An arginine stands out among the hydrophobic side chains of one helix in the target, the KEOPS complex Pcc1-like subunit from an unclassified Methanoregula. The binder is a nanobody, numbered sequentially along its chain and not by an antibody scheme.

Target sequence: MQIEGTISTTHERAGCVADALRPDNLSSMETRAEGDRVITTISGRQVRSVIATVDDYLMNLAIAEDACSVSPHTAGAGRTRPAGKQEPR

Starting nanobody: QVKLEESGGGLVQAGGSLRLSCAASGSIDSNYAMGWFRQAPGKEREFVADILLSVDFKYYADSVKGRFTIYRDNYKNTVYLQMNSLKPEDTAVYYCNAYHHRLDEDYWGQGTQVTVSS

Co-folded model of the target and the binder:
Amino acid sequence: MQIEGTISTTHERAGCVADALRPDNLSSMETRAEGDRVITTISGRQVRSVIATVDDYLMNLAIAEDACSVSPHTAGAGRTRPAGKQEPR
Amino acid sequence: QVKLEESGGGLVQAGGSLRLSCAASGSIDSNYAMGWFRQAPGKEREFVADILLSVDFKYYADSVKGRFTIYRDNYKNTVYLQMNSLKPEDTAVYYCNAYHHRLDEDYWGQGTQVTVSS
Repeated sequence: MQIEGTISTTHERAGCVADALRPDNLSSMETRAEGDRVITTISGRQVRSVIATVDDYLMNLAIAEDACSVSPHTAGAGRTRPAGKQEPR
Repeated sequence: QVKLEESGGGLVQAGGSLRLSCAASGSIDSNYAMGWFRQAPGKEREFVADILLSVDFKYYADSVKGRFTIYRDNYKNTVYLQMNSLKPEDTAVYYCNAYHHRLDEDYWGQGTQVTVSS
């Protein structure tokens, strides 16, 4: 038995959001942008696993949206250098 | 406690449509997934469709994707299953389920019979 669901969310910069999400996607996910929407398909064989995957995806979506609500070139003074990624908050 | 009452089952010819309803009484919050399972005679209960109430995320078993649609009303206490293009293999007792995914607790309805004749 295969389970599949699709999340569609609206963003001013949907392409940016989709590109930010893909590096963190599990193999059970596929993300694309269409117009102002980000569309992610999540699949699995067990309901509880799908729920856990959705929870992880929503956390990453919030991070990606925050990153993309800033102008592409306003990064700079005051930004924390990365081992990595923006902190959620 | 949550109590679930299903309705909308019945007899329909193949290719037809039915809409199931599940009314919840009691406290339902965003920590619930509500949805439908079904059981045909001699088979194990199987997942059909679910909706996470926190984000309105909907997911389906492969066998019903594109034919069945799950949704809820604006008041959050009733979930519907629109079943289109029904096949004889959809014949089963359909059970509403409410799952509290933080407490790992399930609540079940009594079931409603759906019979699809060829």

All structures and binding effects here are computed, not measured, and may be mistaken. The starting design cannot be placed reliably on the target. Each variant is made from the best design so far and compared with it, and mutations always refer to the nanobody.

What happens when L52->W, F57->M and Y59->Q are made together in CDR2?

Result: The variant underperforms the starting design in silico. Neither has a dependable pose, so contacts cannot explain the difference, and no one mutation can be blamed.

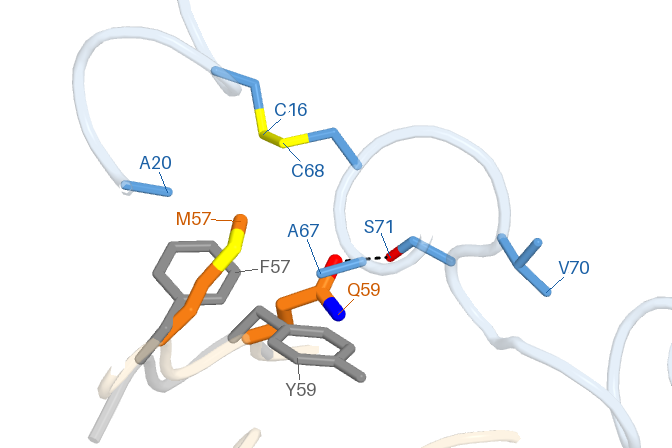
F57->M and Y59->Q near target C16, A20, C68 and V70, with the old binder laid onto the new pose; old side chains are gray, new ones orange and target residues blue. Here and below, any dashes link polar atoms that lie close in one sampled model; only those that persist from model to model count as bonds in the text.

What does Y59->H do on its own?

Result: The modelled interaction gets weaker. Histidine is a smaller, more polar ring than tyrosine, but the placement remains too uncertain to say what it meets.

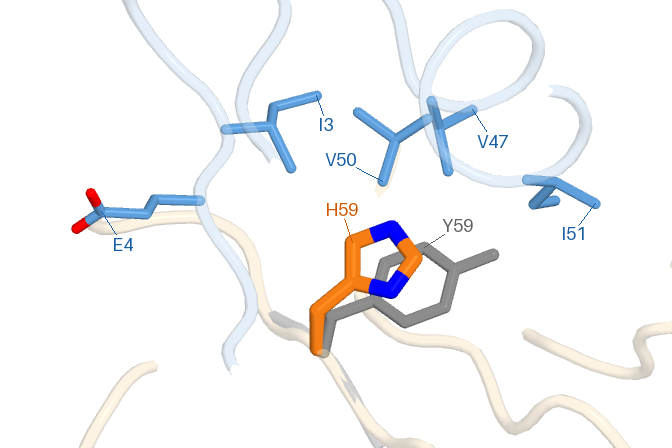
Y59->H with target I3, E4, V47, V50 and I51, the old binder laid onto the new pose.

How does S54->R, also in CDR2, fare?

Result: It too underperforms in silico. A long, positive side chain replaces a small, neutral one, and there is still no trustworthy pose from which to read a cause.

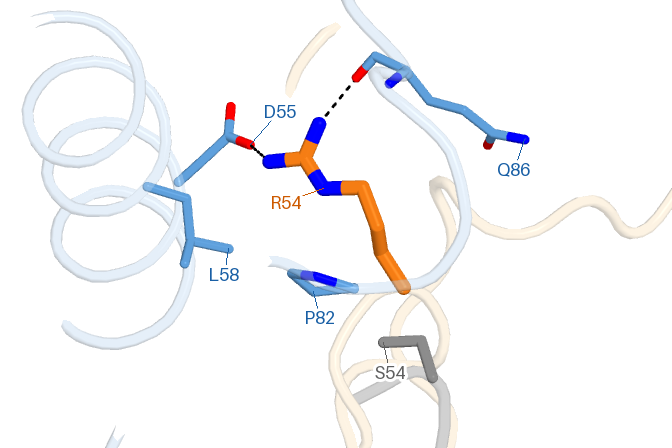
S54->R with target D55, L58, P82 and Q86.

What follows from Y99->H in CDR3?

Result: The predicted interaction weakens. The nanobody's position is unresolved with either ring, which leaves the loss unexplained.

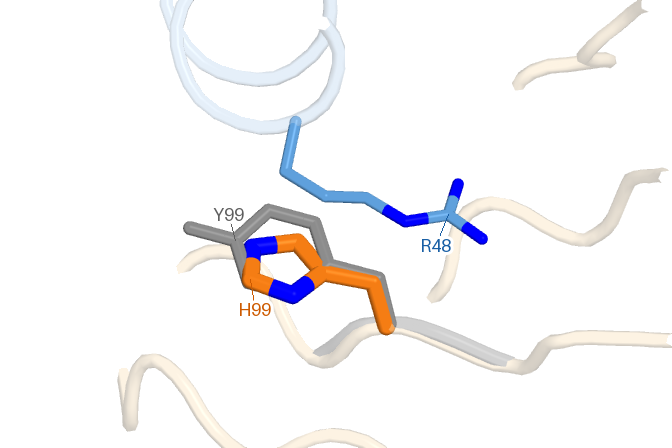
Y99->H with target R48, the old binder laid onto the new pose.

What about Y99->W at the same position?

Result: This variant outperforms the starting design in silico and becomes the best design so far. A credible pose appears, with W99 lying against V47, R48 and I51 of the target helix. Tryptophan offers more nonpolar surface than tyrosine or histidine, which plausibly suits the two hydrophobic residues and the hydrocarbon stem of the arginine.

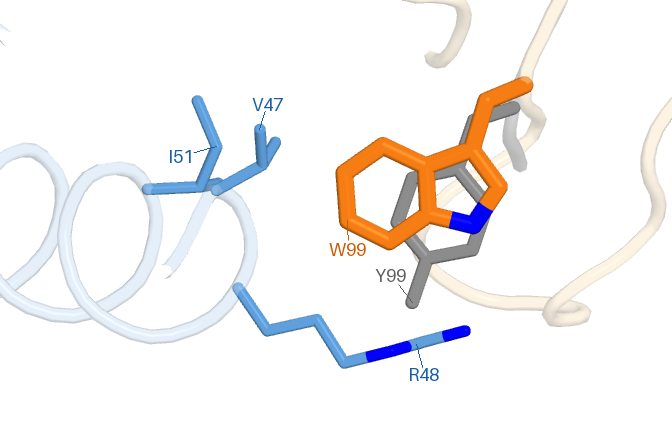
Y99->W with target V47, R48 and I51.

How does the design respond to L52->R and Y59->R in CDR2, with D104->Y in CDR3?

Result: The modelled interaction gets much weaker, and the pose becomes unreliable. Before the change, L52 touches target I51, Y59 rests on target I3, V47 and I51, and D104 forms a salt bridge with target R48. The variant brings positive charges to a hydrophobic patch while removing a charge partner. Either could be costly, and their effects cannot be separated.

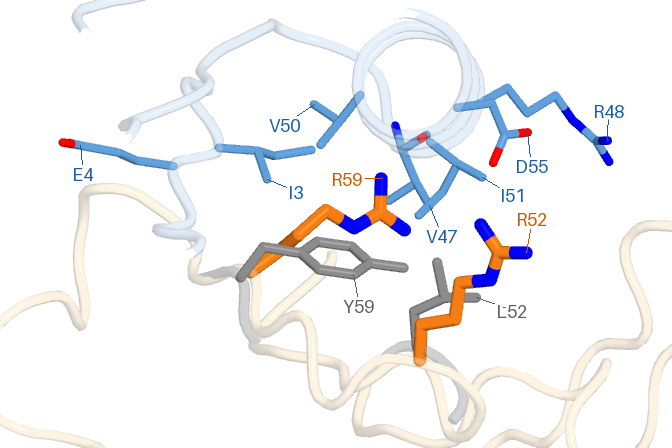
Y59->R and L52->R with target I3, V47, R48, I51 and D55, the variant laid onto the earlier design's pose.

What is the effect of L52->F alone?

Result: The variant underperforms by a wide margin in silico. L52 sits against target I51, whereas with F52 the nanobody has no convincing placement. Both side chains are hydrophobic, so the rigid ring may fit poorly among the neighbors it has in this design.

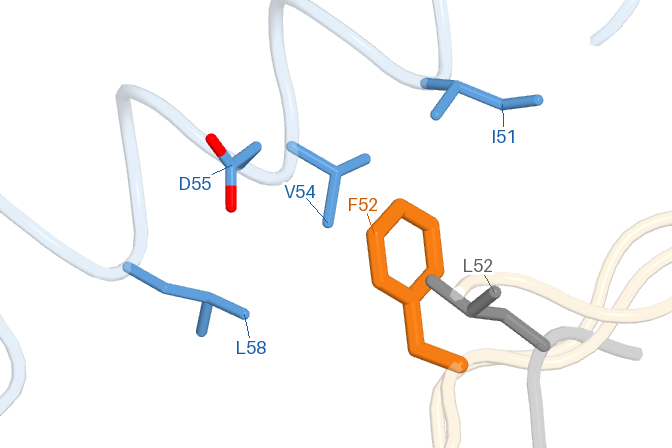
L52->F with target I51, V54, D55 and L58.

What comes of removing a hydroxyl with Y59->F?

Result: The modelled interaction gets stronger, and F59 is carried forward with W99. The ring keeps tyrosine's contacts with target I3, V47 and I51 and adds target V50. Elsewhere, L52 reaches target V54, while W99 loses target V47. This patch between strand and helix is nonpolar, so a ring with no polar group to bury probably settles into it more easily.

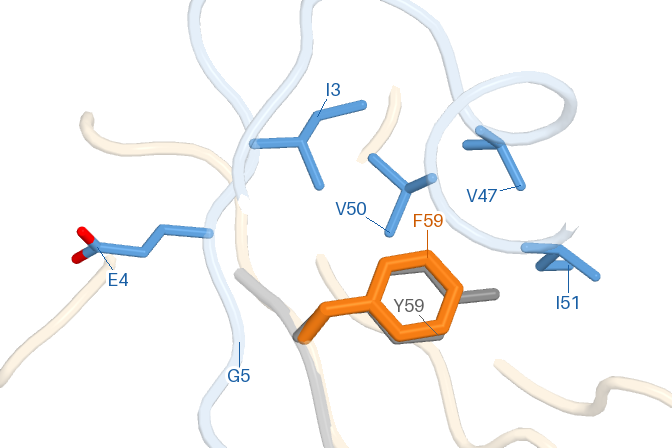
Y59->F with target I3, E4, G5, V47, V50 and I51.

How do D50->E and F57->L in CDR2 combine with W99->Y?

Result: Together they underperform in silico. E50 presses against target V47 and I51, where D50 only grazes V47, bringing a charge closer to hydrophobic surface. L57 keeps target G5, I7 and V54 but gives up the contacts of F57 with target T6 and V50. Y99 touches target R48 and I51, as W99 does.

The nanobody's N97 gains a hydrogen bond to target R48, and F59 shifts from target I51 toward E4 and G5. Framework Y60 loses its backbone hydrogen bond with target E4, and A61 leaves target M1. These losses may outweigh the gains, though no single mutation is isolated.

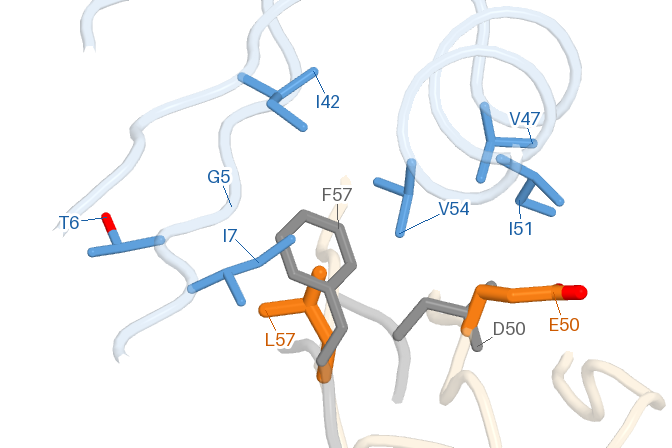
F57->L and D50->E with target G5, T6, I7, V47, I51 and V54.

What if F59->I, W99->T and D104->G are introduced at once?

Result: The predicted interaction is far weaker, with no reliable pose left. The variant removes the F59 ring from target I3, V47, V50 and I51, the W99 ring from target R48 and I51, and the D104 salt bridge to target R48. All the replacements are smaller, so lost coverage is a reasonable guess, but the share of each is unknown.

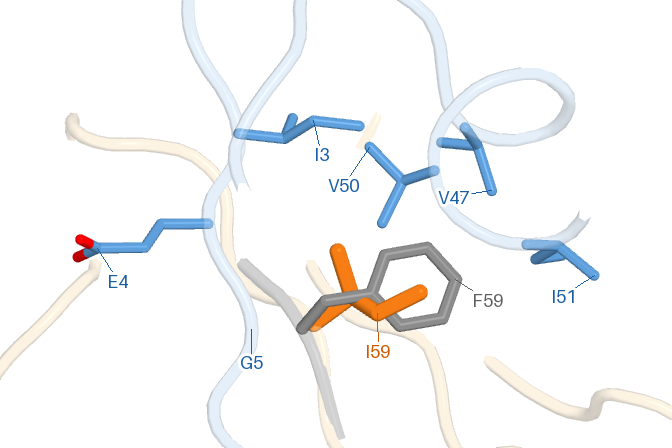
F59->I with target I3, E4, G5, V47, V50 and I51.

Where does F57->N lead?

Result: In silico, the variant underperforms badly and can no longer be placed with confidence. F57 spans G5, T6 and I7 on the target strand and V50 and V54 on its helix. A short, polar amide seems a poor substitute for a ring bridging this largely hydrophobic surface.

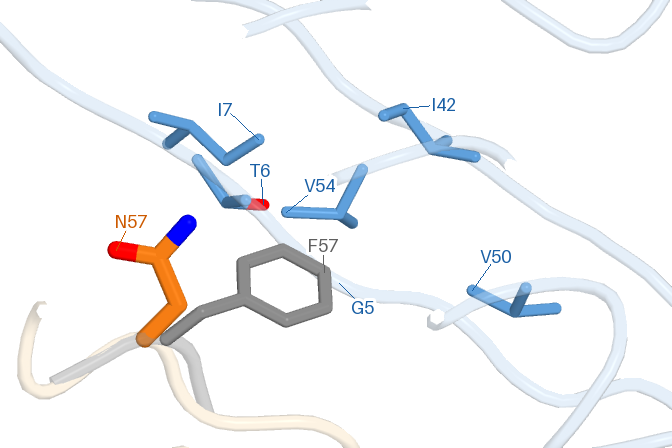
F57->N with target G5, T6, I7, I42, V50 and V54.

What does H101->N change in CDR3?

Result: The modelled interaction gets weaker. H101 leans on target I51, while N101 touches target A52 and hydrogen bonds to target D55. The nanobody's A33 picks up target I51, and D106 takes over the salt bridge to target R48 from D104. However, Y60 and D62 lose their backbone hydrogen bonds to target E4 and Q2. A new local bond apparently does not make up for loosening the other end of the interface.

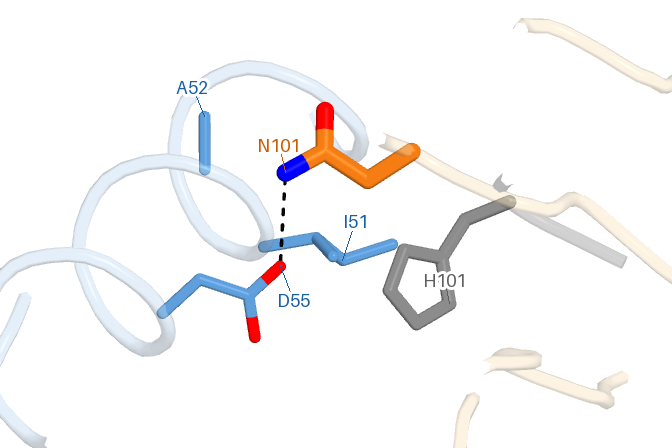
H101->N with target I51, A52 and D55.

How does K58->R in CDR2 compare?

Result: The modelled interaction is essentially unchanged, and K58 stays. Lysine and arginine both just brush target E4, G5 and T6, so exchanging one long, positive side chain for another probably alters little.

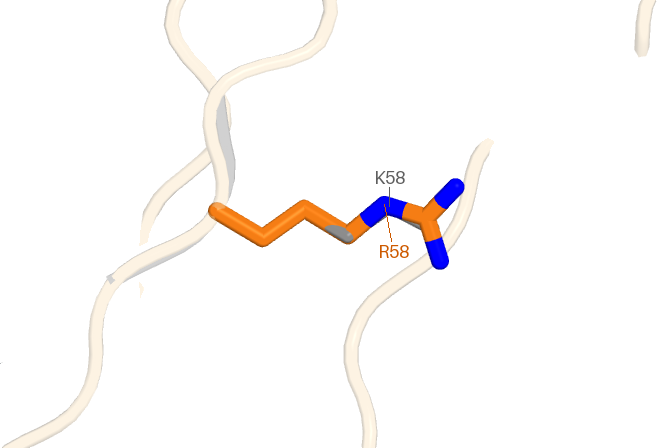
K58->R, with no target residue close enough to be drawn.

What happens with W99->I?

Result: The variant outperforms the best design so far in silico and takes its place. I99 touches target R48 and I51, just as tryptophan does, and the differences lie around it. The backbone of H100 gains a hydrogen bond to target R48, D106 replaces D104 in the salt bridge to that arginine, and F57 loses target V50. A compact hydrophobic side chain may preserve the packing while letting CDR3 close around the arginine. Position 99 evidently does not need a ring.

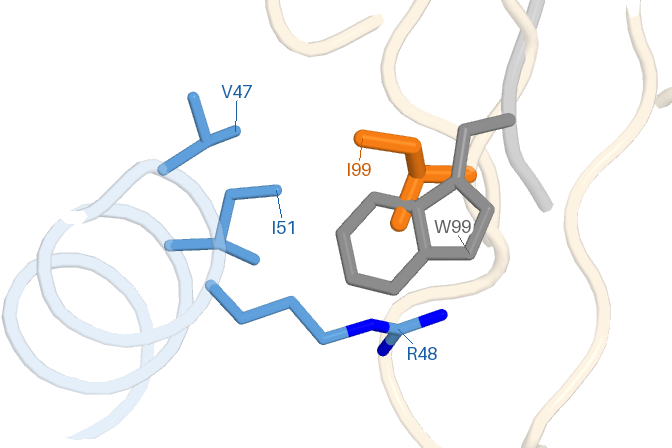
W99->I with target V47, R48 and I51.

What do L52->F, and H100->N and E105->L in CDR3, do together?

Result: The computed interaction becomes much weaker. F52 touches target I51 and V54, as L52 does. N100 lacks the backbone hydrogen bond of H100 to target R48, and L105 loses the faint contact of E105 with it. F57 gains target I42 and V50, and H101 gains target A52, but Y60, A61 and D62 lose their hold on target E4, M1 and Q2. Loosening at both the arginine and the start of the target chain may explain the drop, without pinning it on one mutation.

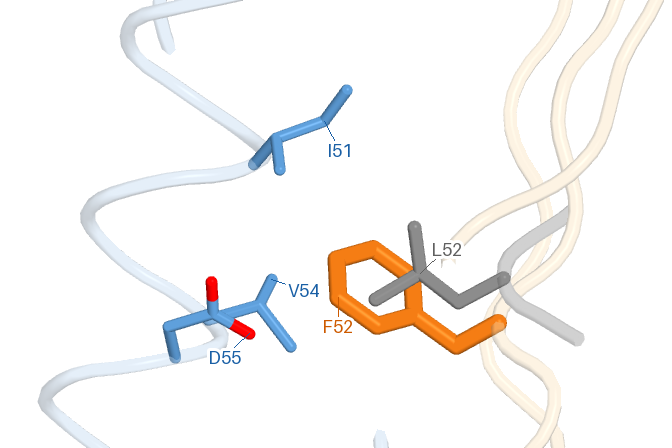
L52->F with target I51, V54 and D55.

How does F57->N fare with I99 in place?

Result: Again it underperforms heavily in silico. The ring's contacts with target G5, T6, I7 and V54 give way to an uncertain pose. The same outcome in two backgrounds supports the idea that position 57 needs hydrophobic bulk.

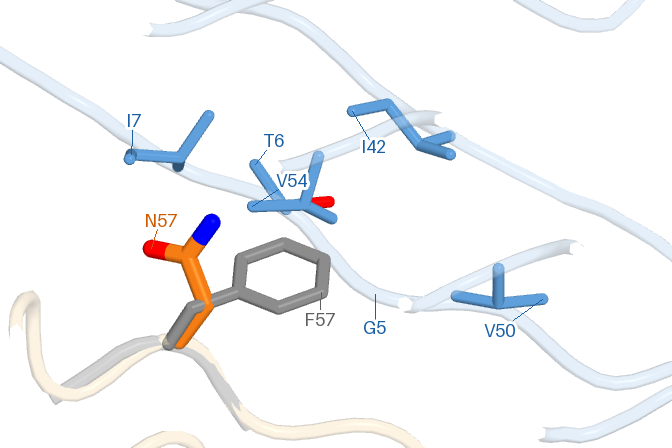
F57->N with target G5, T6, I7, I42, V50 and V54, the variant laid onto the earlier design's pose.

What about L52->F, F57->W and D104->E as a set?

Result: The modelled interaction gets stronger, and all three mutations are carried forward. W57 keeps target I7 and V54, leaves target G5 and T6, and extends to target Y57, L58 and G84. It also hydrogen bonds to the backbone of G84, something a phenylalanine side chain cannot do. F52 retains target I51 and V54, and E104, like D104, only skims target R48.

Nearby, F59 trades target V47 for E4 and G5, framework F37 picks up target V47, and I99 loses target R48. W57 shows the clearest change in contacts, but it is not tested alone and cannot take the credit. L52->F, so costly by itself earlier, is at least tolerated in this setting.

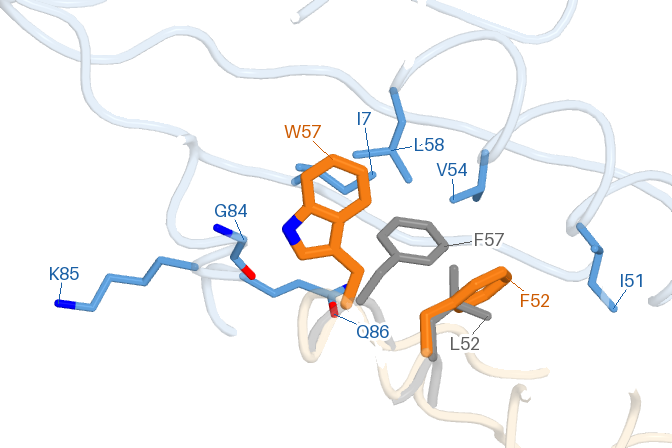
F57->W and L52->F with target I7, I51, V54, L58, G84, K85 and Q86.

What is the effect of V55->D in CDR2?

Result: The variant underperforms sharply in silico, and its placement becomes doubtful. V55 rests against target L58. Aspartate removes that hydrophobic pairing and probably forces a charge, which prefers water, against the leucine.

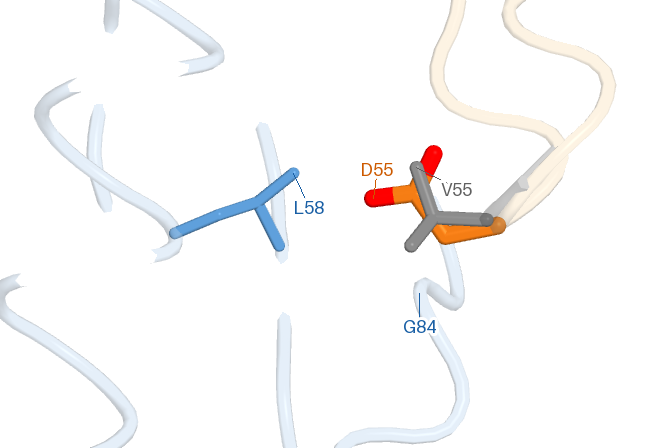
V55->D with target L58 and G84, the variant laid onto the earlier design's pose.

And S54->D, one position away?

Result: The predicted interaction stays about level, so S54 is kept. Serine has no lasting contact with the target, and aspartate only grazes target L58. The charge is probably tolerated because it stays at the rim of the interface.

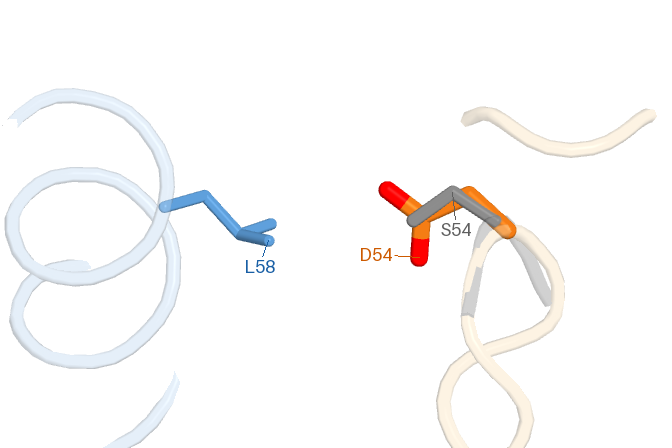
S54->D with target L58.

The best design overall carries L52->F, F57->W, Y59->F, Y99->I and D104->E. It far outperforms the starting design in silico, and its interface is predicted with confidence.

Final nanobody: QVKLEESGGGLVQAGGSLRLSCAASGSIDSNYAMGWFRQAPGKEREFVADIFLSVDWKFYADSVKGRFTIYRDNYKNTVYLQMNSLKPEDTAVYYCNAIHHRLEEDYWGQGTQVTVSS

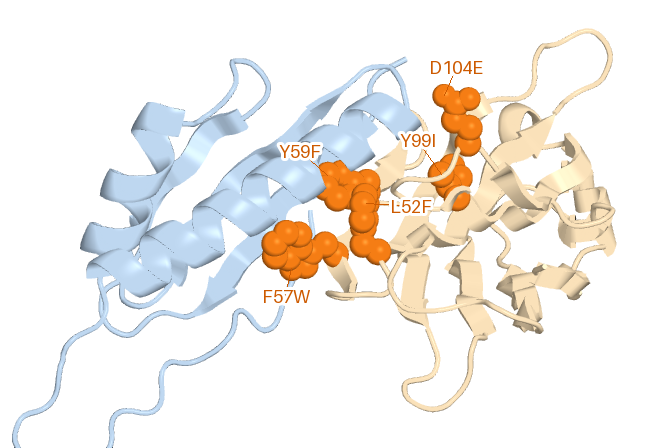
The whole final complex, with the target pale blue, the nanobody pale orange and side chains that differ from the start as orange spheres.

For this target, the predictions favor hydrophobic coverage of the helix and its neighboring strand, supplied largely by CDR2. Position 59 does best with phenylalanine, which ends up against target I3, I42, V50 and V54. Position 57 favors a large aromatic, with tryptophan reaching target I7, V54, Y57, L58 and the G84 backbone. Position 55 suits a nonpolar partner for target L58. Position 52 covers target I51 and V54 with leucine or, depending on its neighbors, phenylalanine. Isoleucine is the favored choice at 99, where it meets target V47 and I51, and framework F37 and F47 also cover V47.

Polar contacts border this core. Target R48 is held by the nanobody's D106 and the backbones of H100 and L103, while H101 hydrogen bonds to target D55. At the other end, Y60 and D62 pair backbone to backbone with target E4 and Q2, and K65 forms a salt bridge with E4.

The predictions argue against small polar or charged side chains in the hydrophobic core, most clearly asparagine at 57 and aspartate at 55, and against gaining local contacts at the cost of the backbone pairing. They leave room for arginine at 58 and aspartate at 54, though neither brings a modelled gain.